# Substitutions in a nanobody against a carboxymuconolactone decarboxylase family protein

Our target is a carboxymuconolactone decarboxylase family protein from Halieaceae: MIDERFEAGMNVINELFPPTDGQEKPQPPYPEEIAADFAKFSVSTVMGDIWGREGLDKSKRALITIGALTVMDKPQQLKSYIEAALTLGVSRSEISEAIMHVSMYGGVPSAIQALAVAKEVFES

Our starting nanobody, numbered sequentially along its chain, is: QVQLVESGGGSVQAGGSLRLSCAASGYTASSRIMGWFRQAPGKEREGVAALIYSFGITYYADSVKGRFTVSLDNAKNTVYLQMNSLKPEDTALYYCAASRGYSPKGLNEEVYDYWGQGTQVTVSA

This is the structural model for those sequences.
Amino acid sequence: MIDERFEAGMNVINELFPPTDGQEKPQPPYPEEIAADFAKFSVSTVMGDIWGREGLDKSKRALITIGALTVMDKPQQLKSYIEAALTLGVSRSEISEAIMHVSMYGGVPSAIQALAVAKEVFES
Amino acid sequence: QVQLVESGGGSVQAGGSLRLSCAASGYTASSRIMGWFRQAPGKEREGVAALIYSFGITYYADSVKGRFTVSLDNAKNTVYLQMNSLKPEDTALYYCAASRGYSPKGLNEEVYDYWGQGTQVTVSA
């Protein structure tokens, strides 16, 4: 039986992280005992339940997410959502300004790291 | 251009094992849903197994659970179907398939955009 929340989450994944060729993807970095269950849970909740909501455009959600990941100092996840923002049509300038904006709330060192991540994505 | 080439089919006695391979070119299997389908004479094609490698998610038809295992060798861009404890009912033409996008419906052929030509598996009683 197909879980409707999981399907909605997969549709969002196709918009944010469409399949691409030329780069191998690793298996999830989770213990095998729970990897599939955690993937289904996170896709259903993060992507299906939240990113799938109509009240805010996904491009704006991407800017919020970039700001939060900057402050949380999560560069691996930040790289992915900068890439998703670009896929959604968010400009490099808008992404850079979002990081600049949150530097006042999360501290300059986190913003320095986040700008380095953004530069790496823009130049790849 | 995208190409899927199956191999490893053949004849085997009931209870035996075979491993099917699907060599893929023109796309990256680890970034797709990869599926195995089969069609027995006089029947509709049915989903057997599928893998969403990057999510660690697998699907199996009830008739093959515990006997078949789908996997991917990322370095070779090659998908495998390990078939153990084979039964005469497993006799069919087996196809490899690849999706263009992600979907939870890994055993539904509607998800798949690219198909191989198939490899025959015959299981004798």

Every structure and outcome here is a model's educated guess, with nothing measured.

## Step 1: Gly101 to Met

We begin in the nanobody's CDR3 with Gly101 to Met, and predicted binding is stronger. Glycine only grazes the target's Asn14 and Pro19, whereas methionine rests against both, probably filling space that was empty. The binder's Thr28 also settles against target Asp21. This becomes the current lead, on which we build.

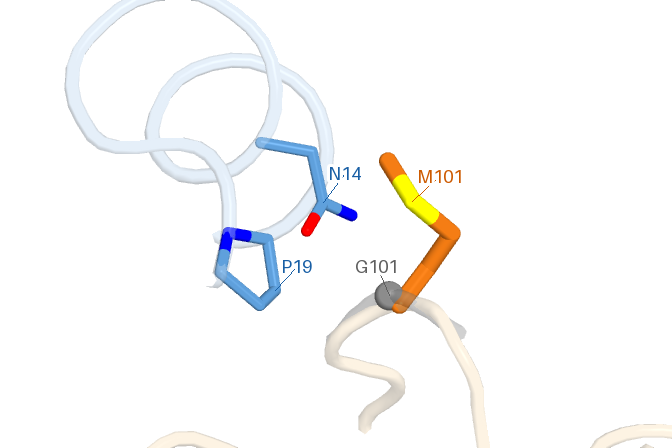
Gly101 to Met beside target Asn14 and Pro19, with the old residue gray, the new one orange and target residues blue. The close-ups each come from a single predicted structure, whose polar contacts are dashed; some don't hold up in repeat predictions, and the text doesn't count them.

## Step 2: Thr28 to Asp, Ser30 to Arg, Arg32 to His, Ile52 to Leu

Next come Thr28 to Asp, Ser30 to Arg and Arg32 to His in CDR1, with Ile52 to Leu in CDR2. The variant ranks far worse. Arg30 gains a salt bridge to target Glu24, but Arg32's bridge to target Asp21 disappears, as do Thr28's hydrogen bonds to that loop. Those losses may outweigh the gain, though we cannot single out one substitution. We keep the current lead.

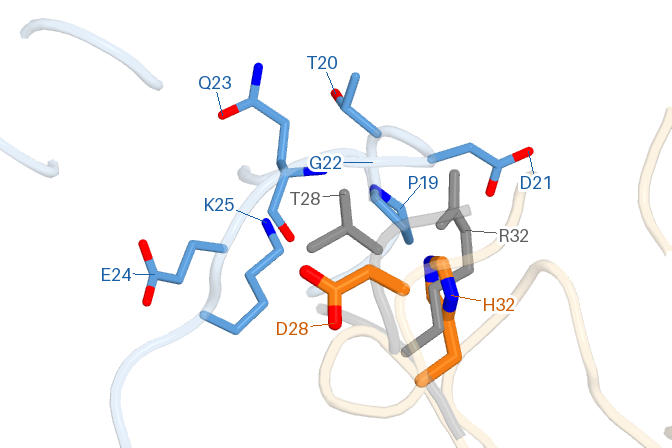
Thr28 to Asp and Arg32 to His, with the target loop from Pro19 to Lys25.

## Step 3: Ser31 to Asn, Arg32 to Lys, Ser54 to Asp, Ile57 to Leu

With Ser31 to Asn, Arg32 to Lys, Ser54 to Asp and Ile57 to Leu, predicted binding is much weaker. In CDR2, Leu57 keeps isoleucine's partners, while Asp54 loses touch with target Lys25. In CDR1, Asn31 drops the hydrogen bond to target Thr20, and Lys32 bonds to the backbone of target Phe17 instead of pairing with Asp21. Keeping a charge need not keep a salt bridge. Nothing carries forward.

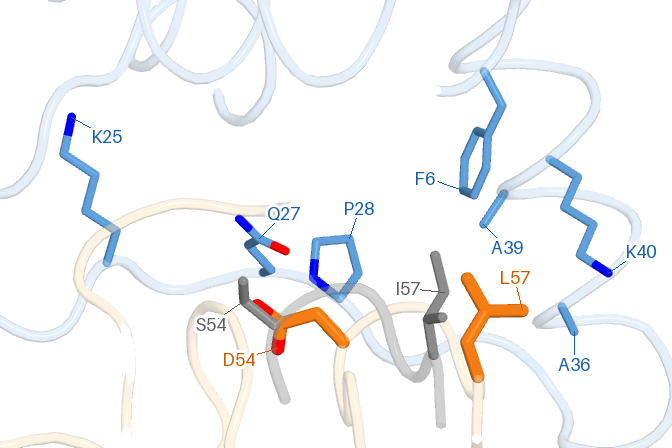
Ile57 to Leu and Ser54 to Asp, with target residues including Phe6, Lys25, Ala36 and Lys40.

## Step 4: Lys105 to Arg

Lys105 to Arg, in CDR3, ranks about the same. Either positive side chain forms a salt bridge with target Glu7. Arginine also leans on target Ile2, without evident benefit, so the current lead keeps lysine.

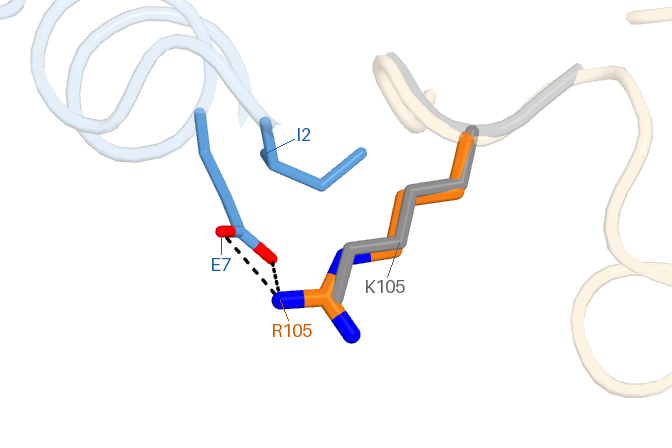
Lys105 to Arg beside target Ile2 and Glu7.

## Step 5: Ser31 to Leu, Met101 to Leu, Lys105 to Arg

Now take Ser31 to Leu, Met101 to Leu and Lys105 to Arg together. By the model, this design is more likely to bind. Leu101 preserves the packing against target Asn14 and Pro19, and Arg105 lies against target Ile2 and Glu7, keeping the salt bridge. Leu31 gives up serine's contacts with target Thr20 and Lys25.

The nanobody also shifts. Its Thr28 releases target Asp21 and Gly22, while its Tyr27 and Ala29 meet target Asp21 and Lys25, respectively, and its Arg32 hydrogen-bonds to target Asn14. The benefit may come from this rearrangement as a whole. All three substitutions enter the current lead.

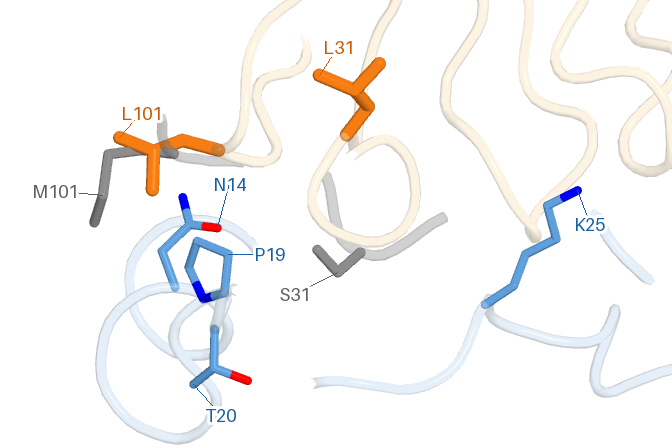
Met101 to Leu and Ser31 to Leu, with target Asn14, Pro19, Thr20 and Lys25.

## Step 6: Ala29 to Val

Ala29 to Val, in CDR1, leaves predicted binding essentially unchanged. Alanine nestles against target Gln23 and Lys25, while the bulkier valine only skims the loop. Other contacts come and go, perhaps canceling out: binder Phe55 gains target Val43, for example, and binder Tyr27 loses target Asp21. Alanine stays.

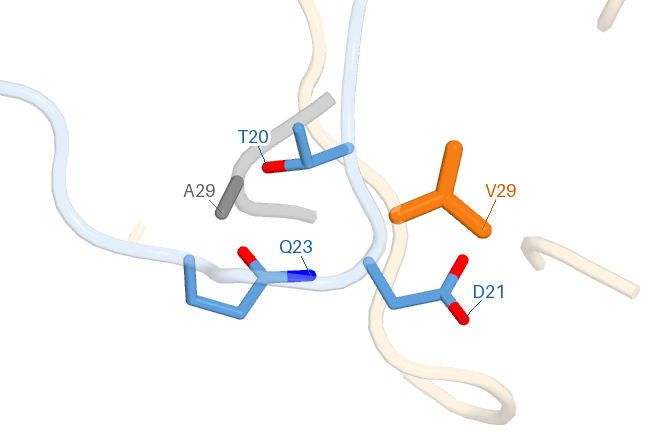
Ala29 to Val near target Thr20, Asp21 and Gln23, with the old binder laid onto the new pose.

## Step 7: Ile52 to Phe

In CDR2, Ile52 to Phe ranks far worse. Isoleucine touches both Phe6 and Met10 on a target helix, but phenylalanine retains only Met10. Both side chains are hydrophobic, so the likely problem is the ring's size or shape. We keep isoleucine.

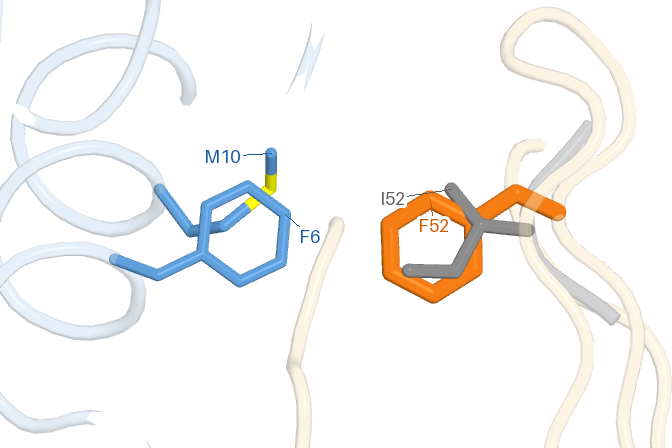
Ile52 to Phe beside target Phe6 and Met10.

## Step 8: Ser30 to Arg, Arg32 to Tyr, Leu101 to Arg, Tyr102 to Arg

Combining Ser30 to Arg, Arg32 to Tyr, Leu101 to Arg and Tyr102 to Arg makes binding much less likely, by the model. Tyr32 lacks arginine's hydrogen bonds to target Asn14 and Phe17, and Arg101 loses leucine's packing. Arg102 does bond to those two target residues, but it puts a charge beside the target's nonpolar Met10 and Ile13, which may be costly. The current lead stands.

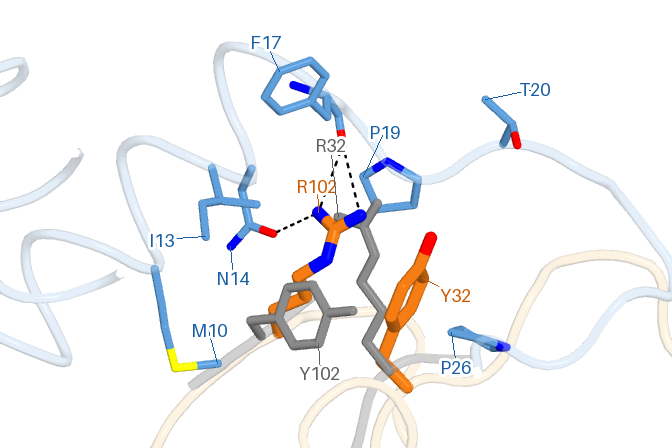
Tyr102 to Arg and Arg32 to Tyr, with target residues including Met10, Ile13, Asn14 and Phe17.

## Step 9: Tyr53 to His, Ser54 to Ala, Asn108 to Asp, Glu110 to Gly

Here Tyr53 to His and Ser54 to Ala in CDR2 join Asn108 to Asp and Glu110 to Gly in CDR3. Predicted binding is stronger. His53 and Ala54 merely brush target Pro28 and Pro29, and positions 108 and 110 make no lasting target contact before or after. Elsewhere, binder Pro104 gains packing against target Ile2 and Met10, while binder Ile52 eases off Phe6 and Met10. The contacts offer no clear explanation, but all four substitutions carry forward.

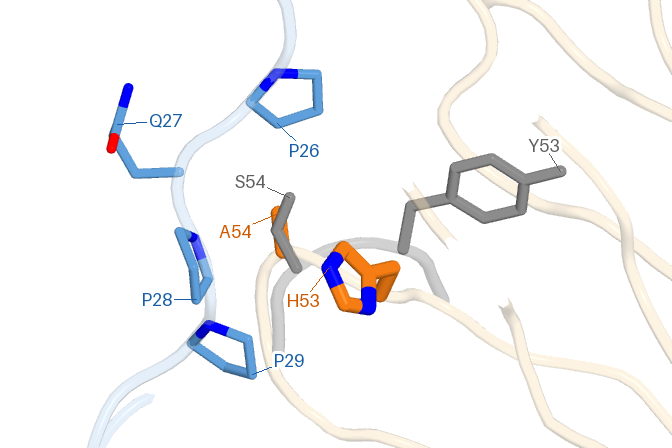
Ser54 to Ala and Tyr53 to His, with the target stretch from Pro26 to Pro29.

## Step 10: Arg32 to Val, Ile57 to Trp, Arg105 to Ile

Arg32 to Val, Ile57 to Trp and Arg105 to Ile together rank far worse. The model cannot place this nanobody reliably, so we can only reason from the old contacts. Valine and isoleucine cannot replace the arginines' polar bonds to target Asn14, Phe17 and Glu7, and tryptophan may crowd target Phe6 and Ala36. We set the variant aside.

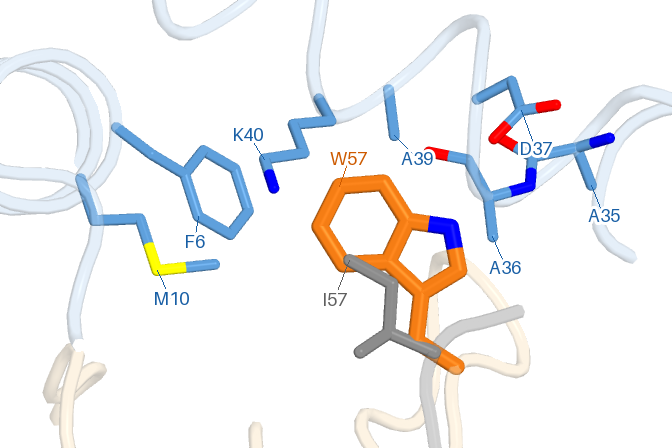
Ile57 to Trp near target Phe6, Met10 and Ala36, with the variant laid onto the earlier design's pose.

## Step 11: Ile52 to Asn

After Ile52 to Asn, predicted binding is much weaker. Both residues make only glancing contact with target Met10, which explains little. Farther away, binder Tyr27, Ala29 and Asn74 lose contacts with target Asp21 or Lys25. Perhaps isoleucine supports the shape of the binding surface in a way that neither asparagine nor phenylalanine can. It remains in place.

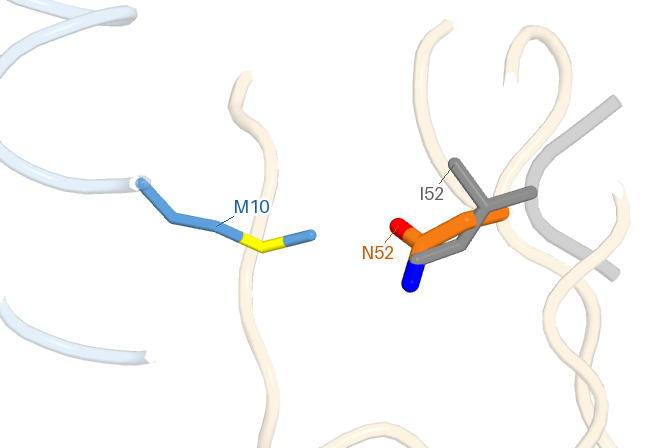
Ile52 to Asn beside target Met10.

## Step 12: Arg105 to Lys

Arg105 to Lys ranks worse. Both residues touch target Ile2 and form a salt bridge with Glu7, so the contacts do not explain the difference. Recall that the opposite swap is neutral in step 4: any advantage of arginine's broader charged group seems to depend on the surrounding design. We retain arginine.

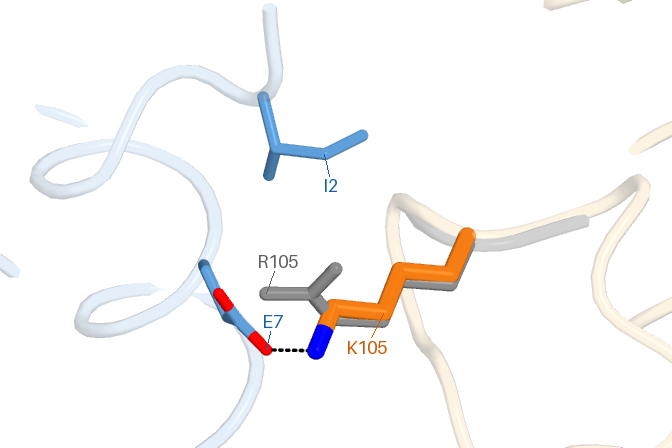
Arg105 to Lys beside target Ile2 and Glu7.

## Step 13: Ser30 to Gly, Tyr102 to Phe, Pro104 to Thr

With Ser30 to Gly, Tyr102 to Phe and Pro104 to Thr, the model finds binding far less likely. Phe102 keeps tyrosine's contacts, but Thr104 loses proline's packing against target Ile2 and Met10. Binder Arg32 also drops its bond to target Asn14. Removing proline and adding glycine could loosen both binder loops, although no single cause is isolated. The current lead is unchanged.

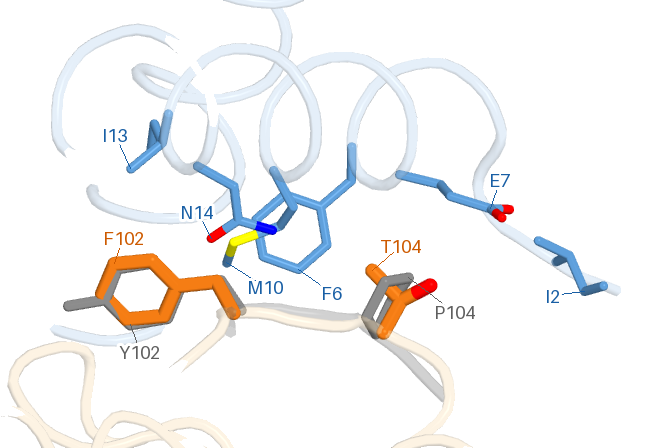
Pro104 to Thr and Tyr102 to Phe, with target Ile2, Phe6, Glu7, Met10, Ile13 and Asn14.

## Step 14: Ser30 to Thr, Tyr59 to Asn, Arg100 to Tyr

Ser30 to Thr, Tyr59 to Asn and Arg100 to Tyr, one in each CDR, give weaker predicted binding. Asn59 loses a faint contact with target Phe6. Tyr100 still lies against target Pro19 but cannot form arginine's salt bridge with Asp21. Binder Thr30 and Arg32 now engage target Glu24, apparently without making up the difference. We keep none of these.

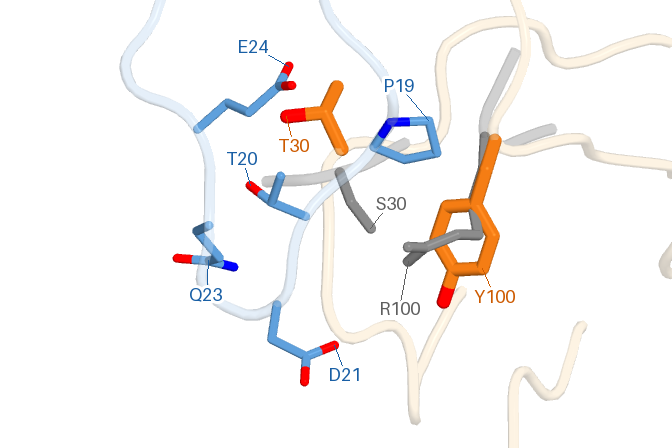
Arg100 to Tyr and Ser30 to Thr, with target residues including Pro19, Asp21 and Glu24.

## Step 15: Arg32 to Tyr, His53 to Trp, Leu101 to Gly, Arg105 to Lys

The variant with Arg32 to Tyr, His53 to Trp, Leu101 to Gly and Arg105 to Lys ranks far worse, and its position on the target is uncertain. Glycine removes the side chain that covers target Asn14 and Pro19, and tyrosine probably forfeits Arg32's hydrogen bonds. Lys105 already ranks worse on its own. The current lead holds.

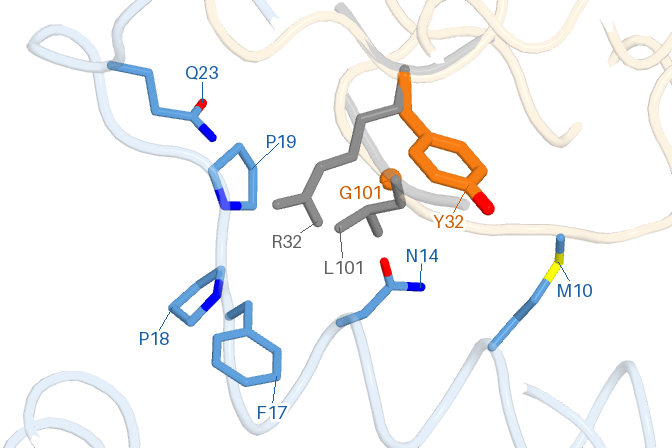
Arg32 to Tyr and Leu101 to Gly near target Asn14, Phe17 and Pro19, with the variant laid onto the earlier design's pose.

## What this target wants from a binder

The best design comes from step 9 and ranks far better than the start. It carries Leu31, His53, Ala54, Leu101, Arg105, Asp108 and Gly110: QVQLVESGGGSVQAGGSLRLSCAASGYTASLRIMGWFRQAPGKEREGVAALIHAFGITYYADSVKGRFTVSLDNAKNTVYLQMNSLKPEDTALYYCAASRLYSPRGLDEGVYDYWGQGTQVTVSA

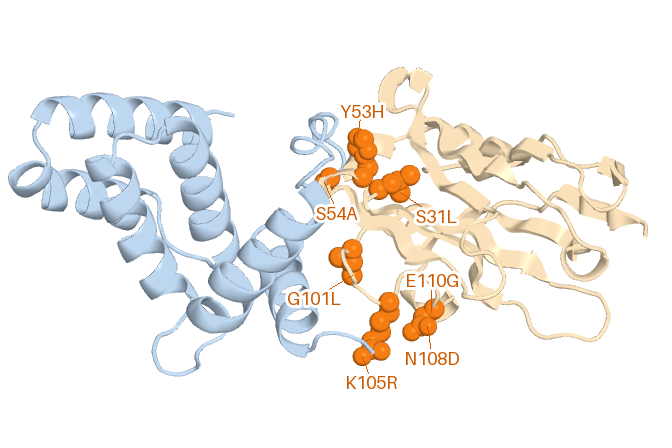
The final complex, with the target pale blue, the binder pale orange and side chains that differ from the start as orange spheres.

Along the target's helices and N-terminus, the predictions favor nonpolar packing. Binder Phe55 and Ile57 cover target Phe6, Met10, Ala36 and Ala39. Binder Tyr102 lays its ring against Met10 and Ile13, while binder Pro104 fits among Ile2, Phe6, Glu7 and Met10. Beside them, a positive residue at binder position 105, preferably arginine in this design, pairs with target Glu7.

Around target Asn14 and the following loop, they favor a hydrophobic side chain such as leucine or methionine at binder position 101. They also favor Arg100 for its salt bridge to target Asp21, and Arg32 for its hydrogen bonds to target Asn14 and Phe17, though neither arginine is ever replaced alone. Binder Tyr27 and Ala29 rest on the loop, and framework residues Asn74, Ala75 and Asn77 hydrogen-bond to target Lys25.

The predictions argue directly against phenylalanine or asparagine at binder position 52 and glycine at 101. With less certainty, because those substitutions come in groups, they also argue against replacing Arg32, Arg100 or Pro104, or putting arginine at 101 and 102.